Reading a minibinder interface on LacB

The surface covered by this 66-residue minibinder combines a helix bearing charged side chains and a methionine, a loop of aromatic, acidic and aliphatic residues, and a stretch near the C-terminus. It belongs to LacB, a subunit of bacterial galactose-6-phosphate isomerase. Nothing here was measured: all structures and effects on binding are computed.

Target sequence: MVISIGCDHIVPDIKMKISEYLKSKGHTVIDNGTYDFVRTHYPIFGKAAAEKVASGEADLGVILCGTGVGISNSANKVKGIRAALVRDVGTARYAKEYLNANVIAVGGRITGIGLIENIIDVFLEAKYKPTKENQEIIKGIDELIENDKGQFGNEHFFDEFIEKWDNGGYPKE

Starting binder: GRRDPNDDPAEVRRLERRFGRLARRYYERYGAEAIPVMESFGVLDGKASAAELREFIAYAERKLAQ

Every mutation is in the binder. Each variant is built on and compared with the reference, the best design so far, which at first is the starting binder.

1. Problem: What follows from p.Arg13Glu and p.Arg17Glu in helix 1? Solution: A large predicted loss, with no reliable binding pose. In the reference, binder Arg13 rests on target Val38 and Gly168, while binder Arg17 forms salt bridges with target Asp36 and Asp166 and lies against Val38 and Trp165. Glutamates would probably be repelled by this acidic patch, though the two effects cannot be separated.

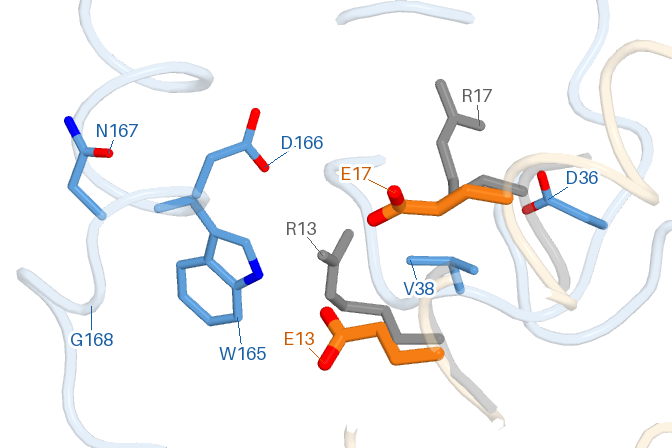
p.Arg17Glu and p.Arg13Glu with target Asp36, Val38, Trp165 and Asp166; old side chains are gray, new ones orange and target residues blue. In every panel, a dashed line is a polar contact in that particular model; a bond that most other predictions lack is treated as absent in the text.

2. Problem: How does p.Gly20Phe in helix 1 fare? Solution: It is strongly disfavored by the calculation, which cannot place the binder with confidence. The glycine only grazes target Tyr35 and Asp36. Having no side chain may let the helix approach this loop, leaving too little room for a ring.

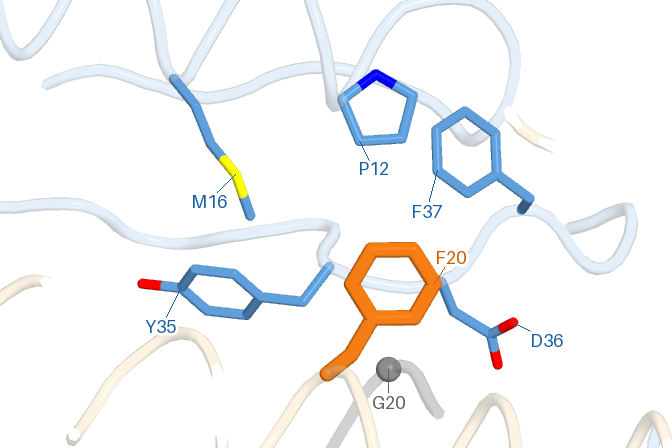
p.Gly20Phe with target Tyr35, Asp36 and Phe37.

3. Problem: What do p.Arg17Val and p.Tyr27Phe do in helix 1? Solution: They are predicted to diminish binding sharply, and no dependable pose emerges. Valine cannot make the arginine's salt bridges. Binder Tyr27 packs against target Met16 and Glu20 and hydrogen-bonds to Ser19, Glu20 and the Met16 backbone, and phenylalanine lacks its hydroxyl. Either change could contribute.

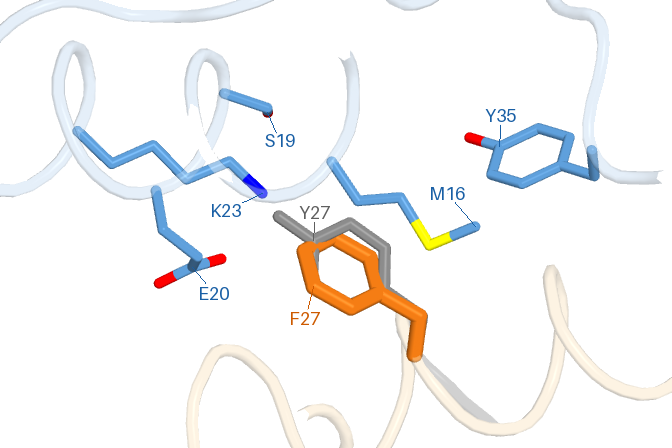
p.Tyr27Phe, overlaid on the earlier design's pose, with target Met16, Ser19 and Glu20.

4. Problem: What is the effect of p.Ile35Glu in helix 2? Solution: A large predicted loss, leaving the binder's placement uncertain. The isoleucine lies against target Met16 and Lys17. Although lysine is positive, this spot seems to suit nonpolar packing better than a carboxylate, which is costly to bury.

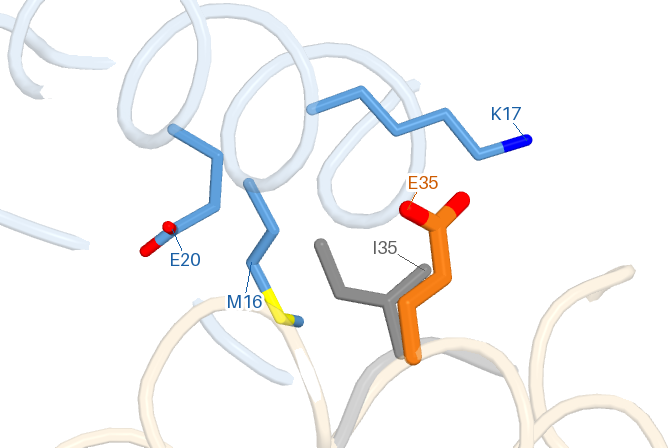
p.Ile35Glu, overlaid on the earlier design's pose, with target Met16, Lys17 and Glu20.

5. Problem: What happens when p.Gly20Phe is paired with p.Arg25Gln, also in helix 1? Solution: The pair is heavily disfavored by the calculation and yields no trustworthy pose. Binder Arg25 has no lasting contact with the target, and glutamine there does not make up for the ring's presumed crowding of the target loop.

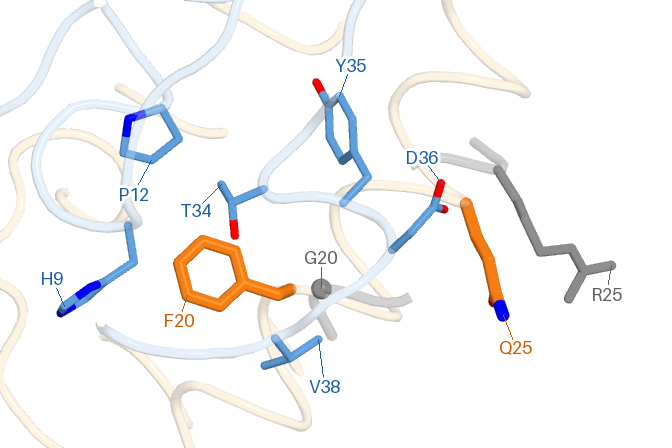
p.Gly20Phe and p.Arg25Gln with target Thr34, Tyr35 and Asp36.

6. Problem: How do p.Arg13Gln and p.Tyr27His in helix 1 perform? Solution: They are predicted to boost binding, and this variant becomes the reference. Binder Gln13 keeps target Val38 but loses Gly168. Binder His27 gives up hydrogen bonds to target Ser19 and the Met16 backbone, retains Met16 packing and a Glu20 hydrogen bond, and adds packing and a hydrogen bond with Tyr35. The compact polar ring may bridge the target's helix and loop better, but this variant alone cannot assign credit.

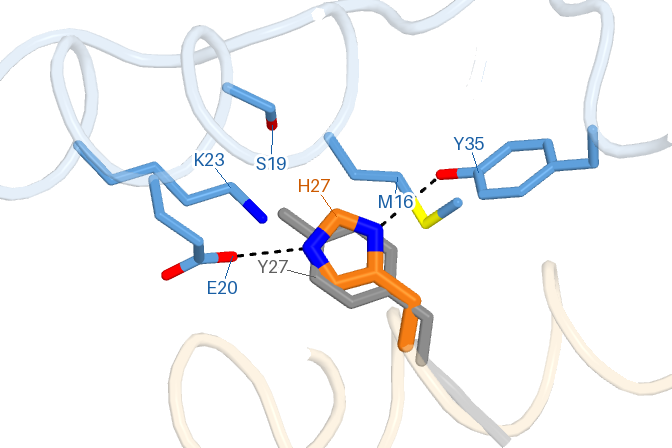
p.Tyr27His with target Met16, Ser19, Glu20 and Tyr35.

7. Problem: What comes of p.Arg17Ile and p.His27Tyr in helix 1? Solution: Predicted binding diminishes steeply, and the model settles on no convincing pose. Isoleucine cannot pair with target Asp36 and Asp166, and the histidine's link to target Tyr35 is removed as well. Both plausibly matter.

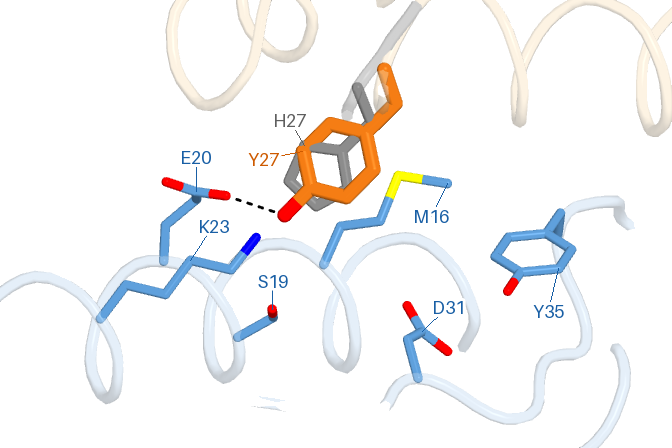
p.His27Tyr with target Met16, Glu20 and Tyr35.

8. Problem: What does p.Gly31Asn do in the loop between helices 1 and 2? Solution: Predicted binding is essentially unchanged, so the reference stays. The glycine brushes target Glu20, and asparagine brushes Glu20 and Lys23. This peripheral position apparently accepts a small polar side chain without profiting from it.

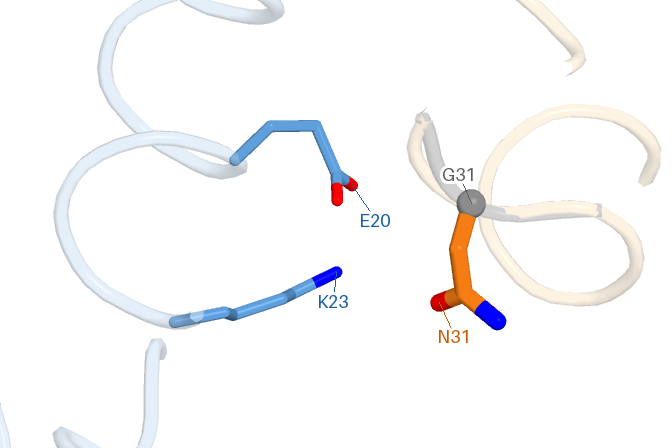
p.Gly31Asn with target Glu20 and Lys23.

9. Problem: What results from p.Ile35Phe in helix 2 and p.Leu44His in the following loop? Solution: A large predicted loss. The phenylalanine adds target Glu20 to the Met16 and Lys17 contacts, but the histidine only skims target Asp13 and Phe37, where leucine packed against Asp13. Binder His27 also loses target Tyr35, and binder Phe19 loses target Asp36, suggesting that one or both rings shift the binder.

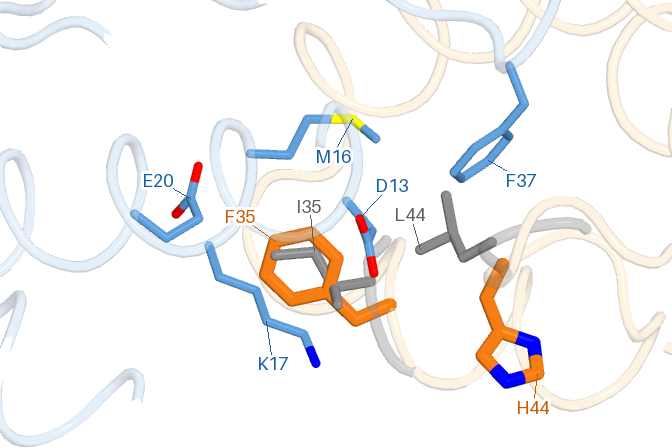
p.Ile35Phe and p.Leu44His with target Asp13, Met16, Lys17, Glu20 and Phe37.

10. Problem: How does the loop mutation p.Gly46Phe fare? Solution: It is disfavored by the calculation. The new ring packs against target Phe37, which glycine scarcely reaches, but binder Phe19 loses both Phe37 and Asp36 of the target. The added aromatic contact seems to displace a more useful one.

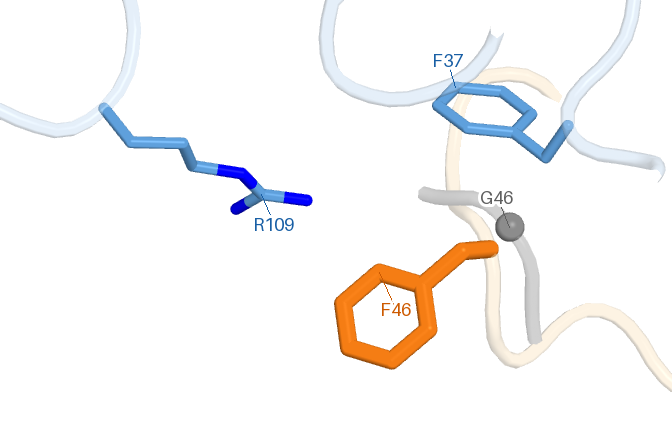
p.Gly46Phe with target Phe37 and Arg109.

11. Problem: What about p.Asp45Gly in the same loop? Solution: The calculation is about neutral, and the reference is kept. Aspartate grazes target Phe37; glycine grazes both Phe37 and Asp13. Binder Leu44 gains packing on Phe37 as binder Glu16 loses it, a trade that may even out.

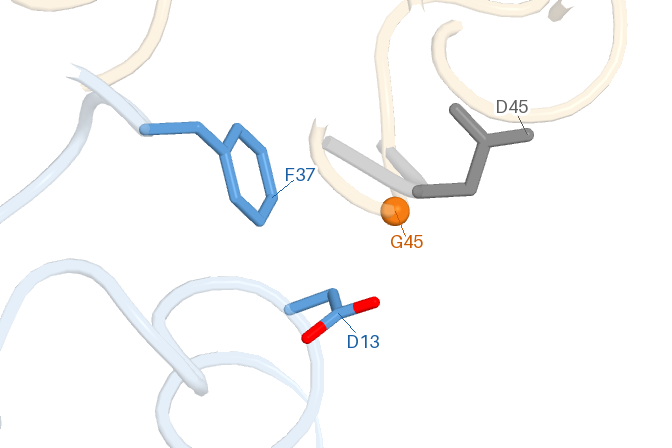
p.Asp45Gly with target Asp13 and Phe37.

12. Problem: What is the outcome of p.His27Tyr with p.Leu44Gly? Solution: The combination is strongly disfavored, with no credible computed pose. It removes the histidine that links target Glu20 and Tyr35, along with the leucine resting on target Asp13. Weakening two separate anchors may explain the result, but their shares are unknown.

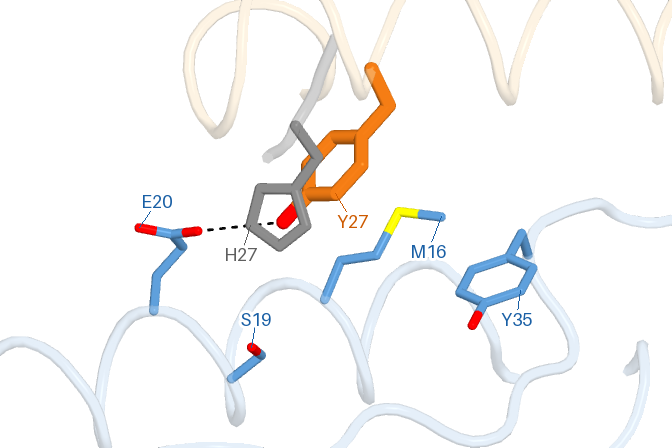
p.His27Tyr with target Met16, Glu20 and Tyr35.

13. Problem: How do p.Ala10Trp and p.Arg17Val in helix 1 compare with the reference? Solution: They bring a predicted loss. Alanine just reaches target Lys172, and tryptophan finds no steady partner. Valine only brushes target Asp36 and Val38, giving up both salt bridges and the Trp165 contact. That is the likelier cause, although it is not isolated.

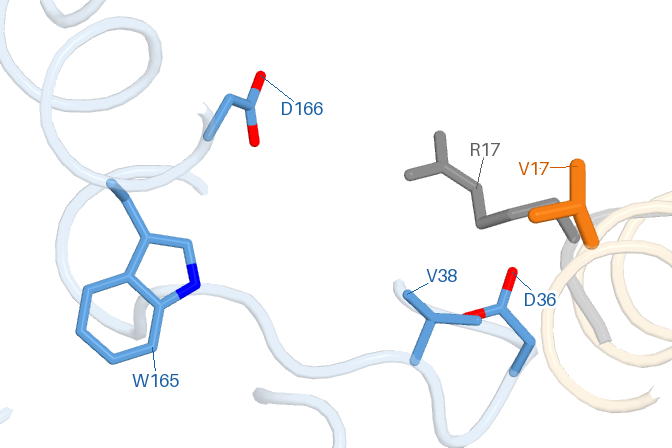
p.Arg17Val with target Asp36, Val38, Trp165 and Asp166.

14. Problem: What do p.Glu16Lys and p.Ala23Ile do in helix 1? Solution: They are predicted to diminish binding greatly. The glutamate packs against target Asp36, Phe37 and Val38 and hydrogen-bonds to the Phe37 backbone; lysine keeps only Val38. Isoleucine packs against target Met16 and Tyr35, where alanine hardly touches Tyr35, yet binder His27 loses Tyr35 and binder Phe19 loses Asp36. The missing backbone bond and crowding by isoleucine could both contribute.

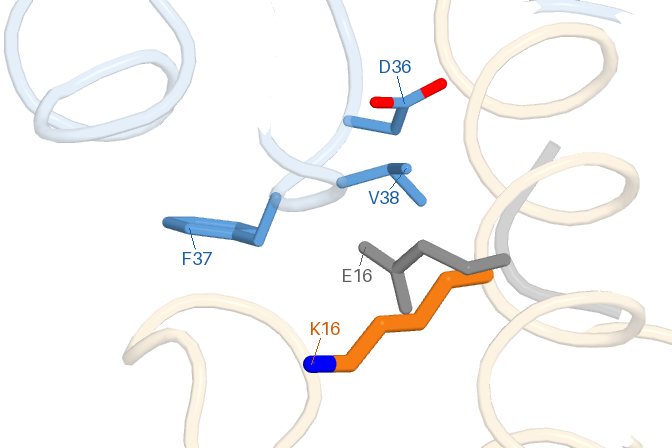
p.Glu16Lys with target Asp36, Phe37 and Val38.

15. Problem: What is the effect of p.Gln13Arg in helix 1? Solution: It is favored by the calculation and becomes the reference. Glutamine touches only target Val38, whereas arginine also reaches Gly168 and hydrogen-bonds to the backbones of Trp165 and Asp166. Its long, positive side chain probably suits the carbonyls at this helix end. The predicted gain in variant 6 therefore appears to come from binder His27.

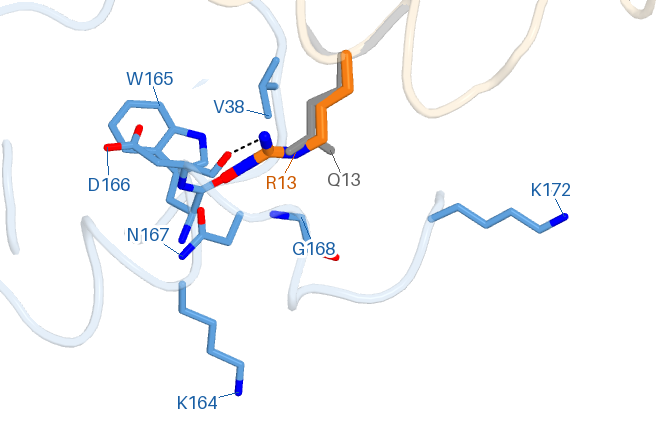
p.Gln13Arg with target Val38, Trp165, Asp166 and Gly168.

16. Problem: How does p.Arg24Met in helix 1 perform? Solution: A large predicted loss. Both side chains pack against target Tyr35, so the contacts do not explain it. Arginine's positive charge may matter on this acid-rich surface, but that is conjecture.

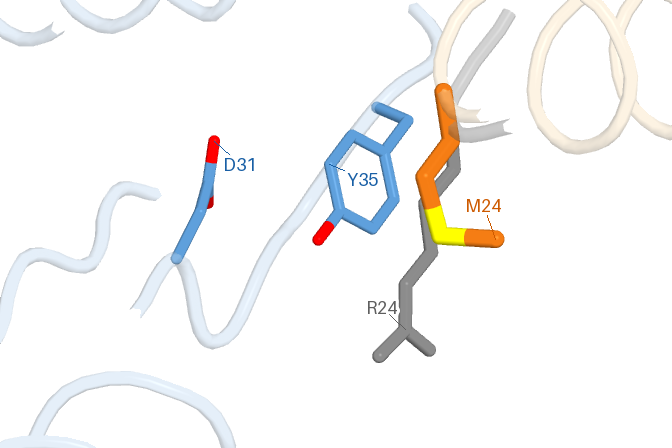
p.Arg24Met with target Asp31 and Tyr35.

17. Problem: What follows from p.Arg17Tyr with p.Leu44Asn? Solution: The calculation strongly disfavors them. Asparagine still packs against target Asp13, but tyrosine keeps only target Val38, losing the salt bridges and Trp165. Binder Arg13 also loses Val38 and its Trp165 backbone bond, and binder Glu16 loses target Asp36. Binder Arg17 may help position its neighbors, though the asparagine could share responsibility.

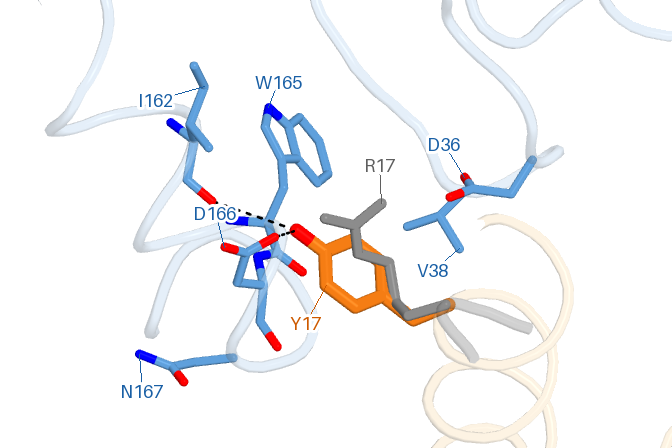
p.Arg17Tyr with target Asp36, Val38, Trp165 and Asp166.

18. Problem: What does p.Ala23Tyr do in helix 1? Solution: It is predicted to diminish binding markedly. The tyrosine packs against target Met16 and Tyr35 and hydrogen-bonds to the Pro12 backbone, while binder His27 gains packing on target Glu20. However, binder Glu16 loses target Asp36 and Phe37, including its backbone bond. As with isoleucine, extra bulk here seems to dislodge contacts elsewhere on the helix.

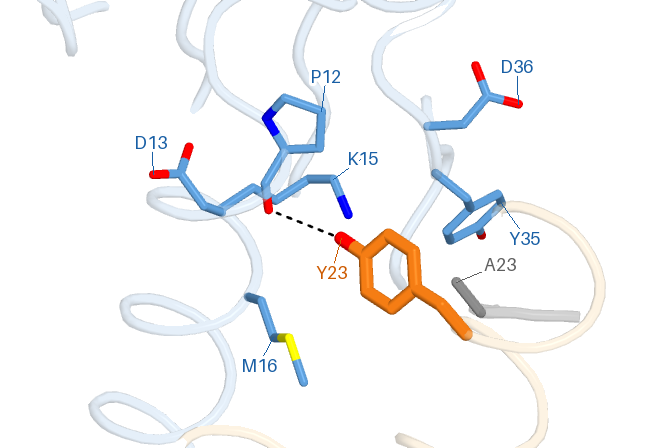
p.Ala23Tyr with target Pro12, Met16 and Tyr35.

19. Problem: What comes of the loop mutation p.Leu44Arg? Solution: A large predicted loss. Despite their opposite charges, arginine only skims target Asp13, against which leucine packs. Binder Arg13 loses its bond to the target Trp165 backbone, and binder Glu16 loses target Asp36 and the Phe37 backbone bond. Leucine's compact shape may help seat the whole binder.

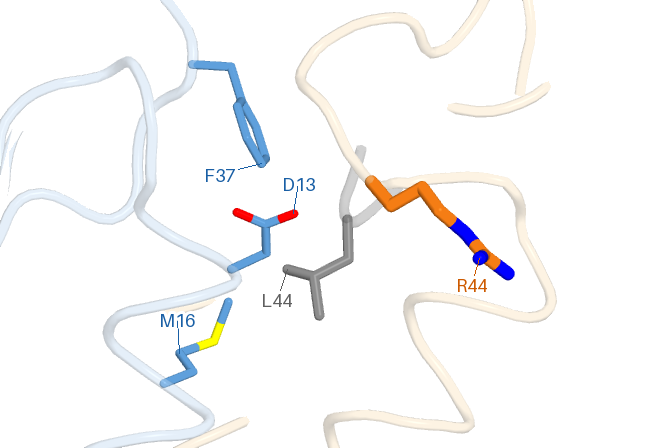
p.Leu44Arg with target Asp13, Met16 and Phe37.

The best design overall is variant 15. It differs from the start only by p.Tyr27His, yet shows a large predicted gain and a confidently modelled interface.

Final binder: GRRDPNDDPAEVRRLERRFGRLARRYHERYGAEAIPVMESFGVLDGKASAAELREFIAYAERKLAQ

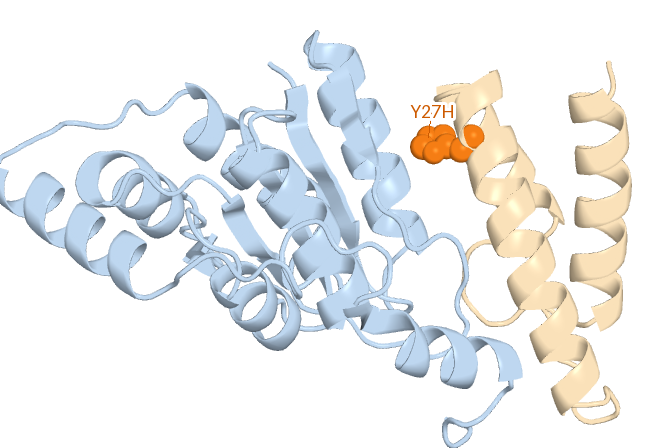
The whole final complex, with the target pale blue, the binder pale orange and the side chain that differs from the start as orange spheres.

Against LacB, the predictions favor long, positive side chains facing the acidic patch: binder Arg17 for target Asp36 and Asp166, and binder Arg13 for the target backbone at Trp165 and Asp166. Along the target loop, they favor binder Glu16 bonding to the Phe37 backbone, binder Phe19 packing on Asp36 and Phe37, and binder Arg24 on Tyr35. Binder position 27 does best with histidine, a small polar ring linking target Glu20 and Tyr35.

On the target helix, the predictions favor aliphatic packing, from binder Ile35 on Met16, Lys17 and Glu20 and from binder Leu44 on Asp13. Binder Glu39's salt bridge to target Lys17 and binder Ala32's backbone bond to target Glu20 complete the modelled interface, though neither is varied. Binder positions 31 and 45 tolerate the changes tried.

The predictions argue against bulk at binder positions 20, 23 and 46, charge in place of binder Ile35 or Leu44, and removing binder Arg24. Every variant replacing binder Arg17 is also disfavored, although each carries a second mutation.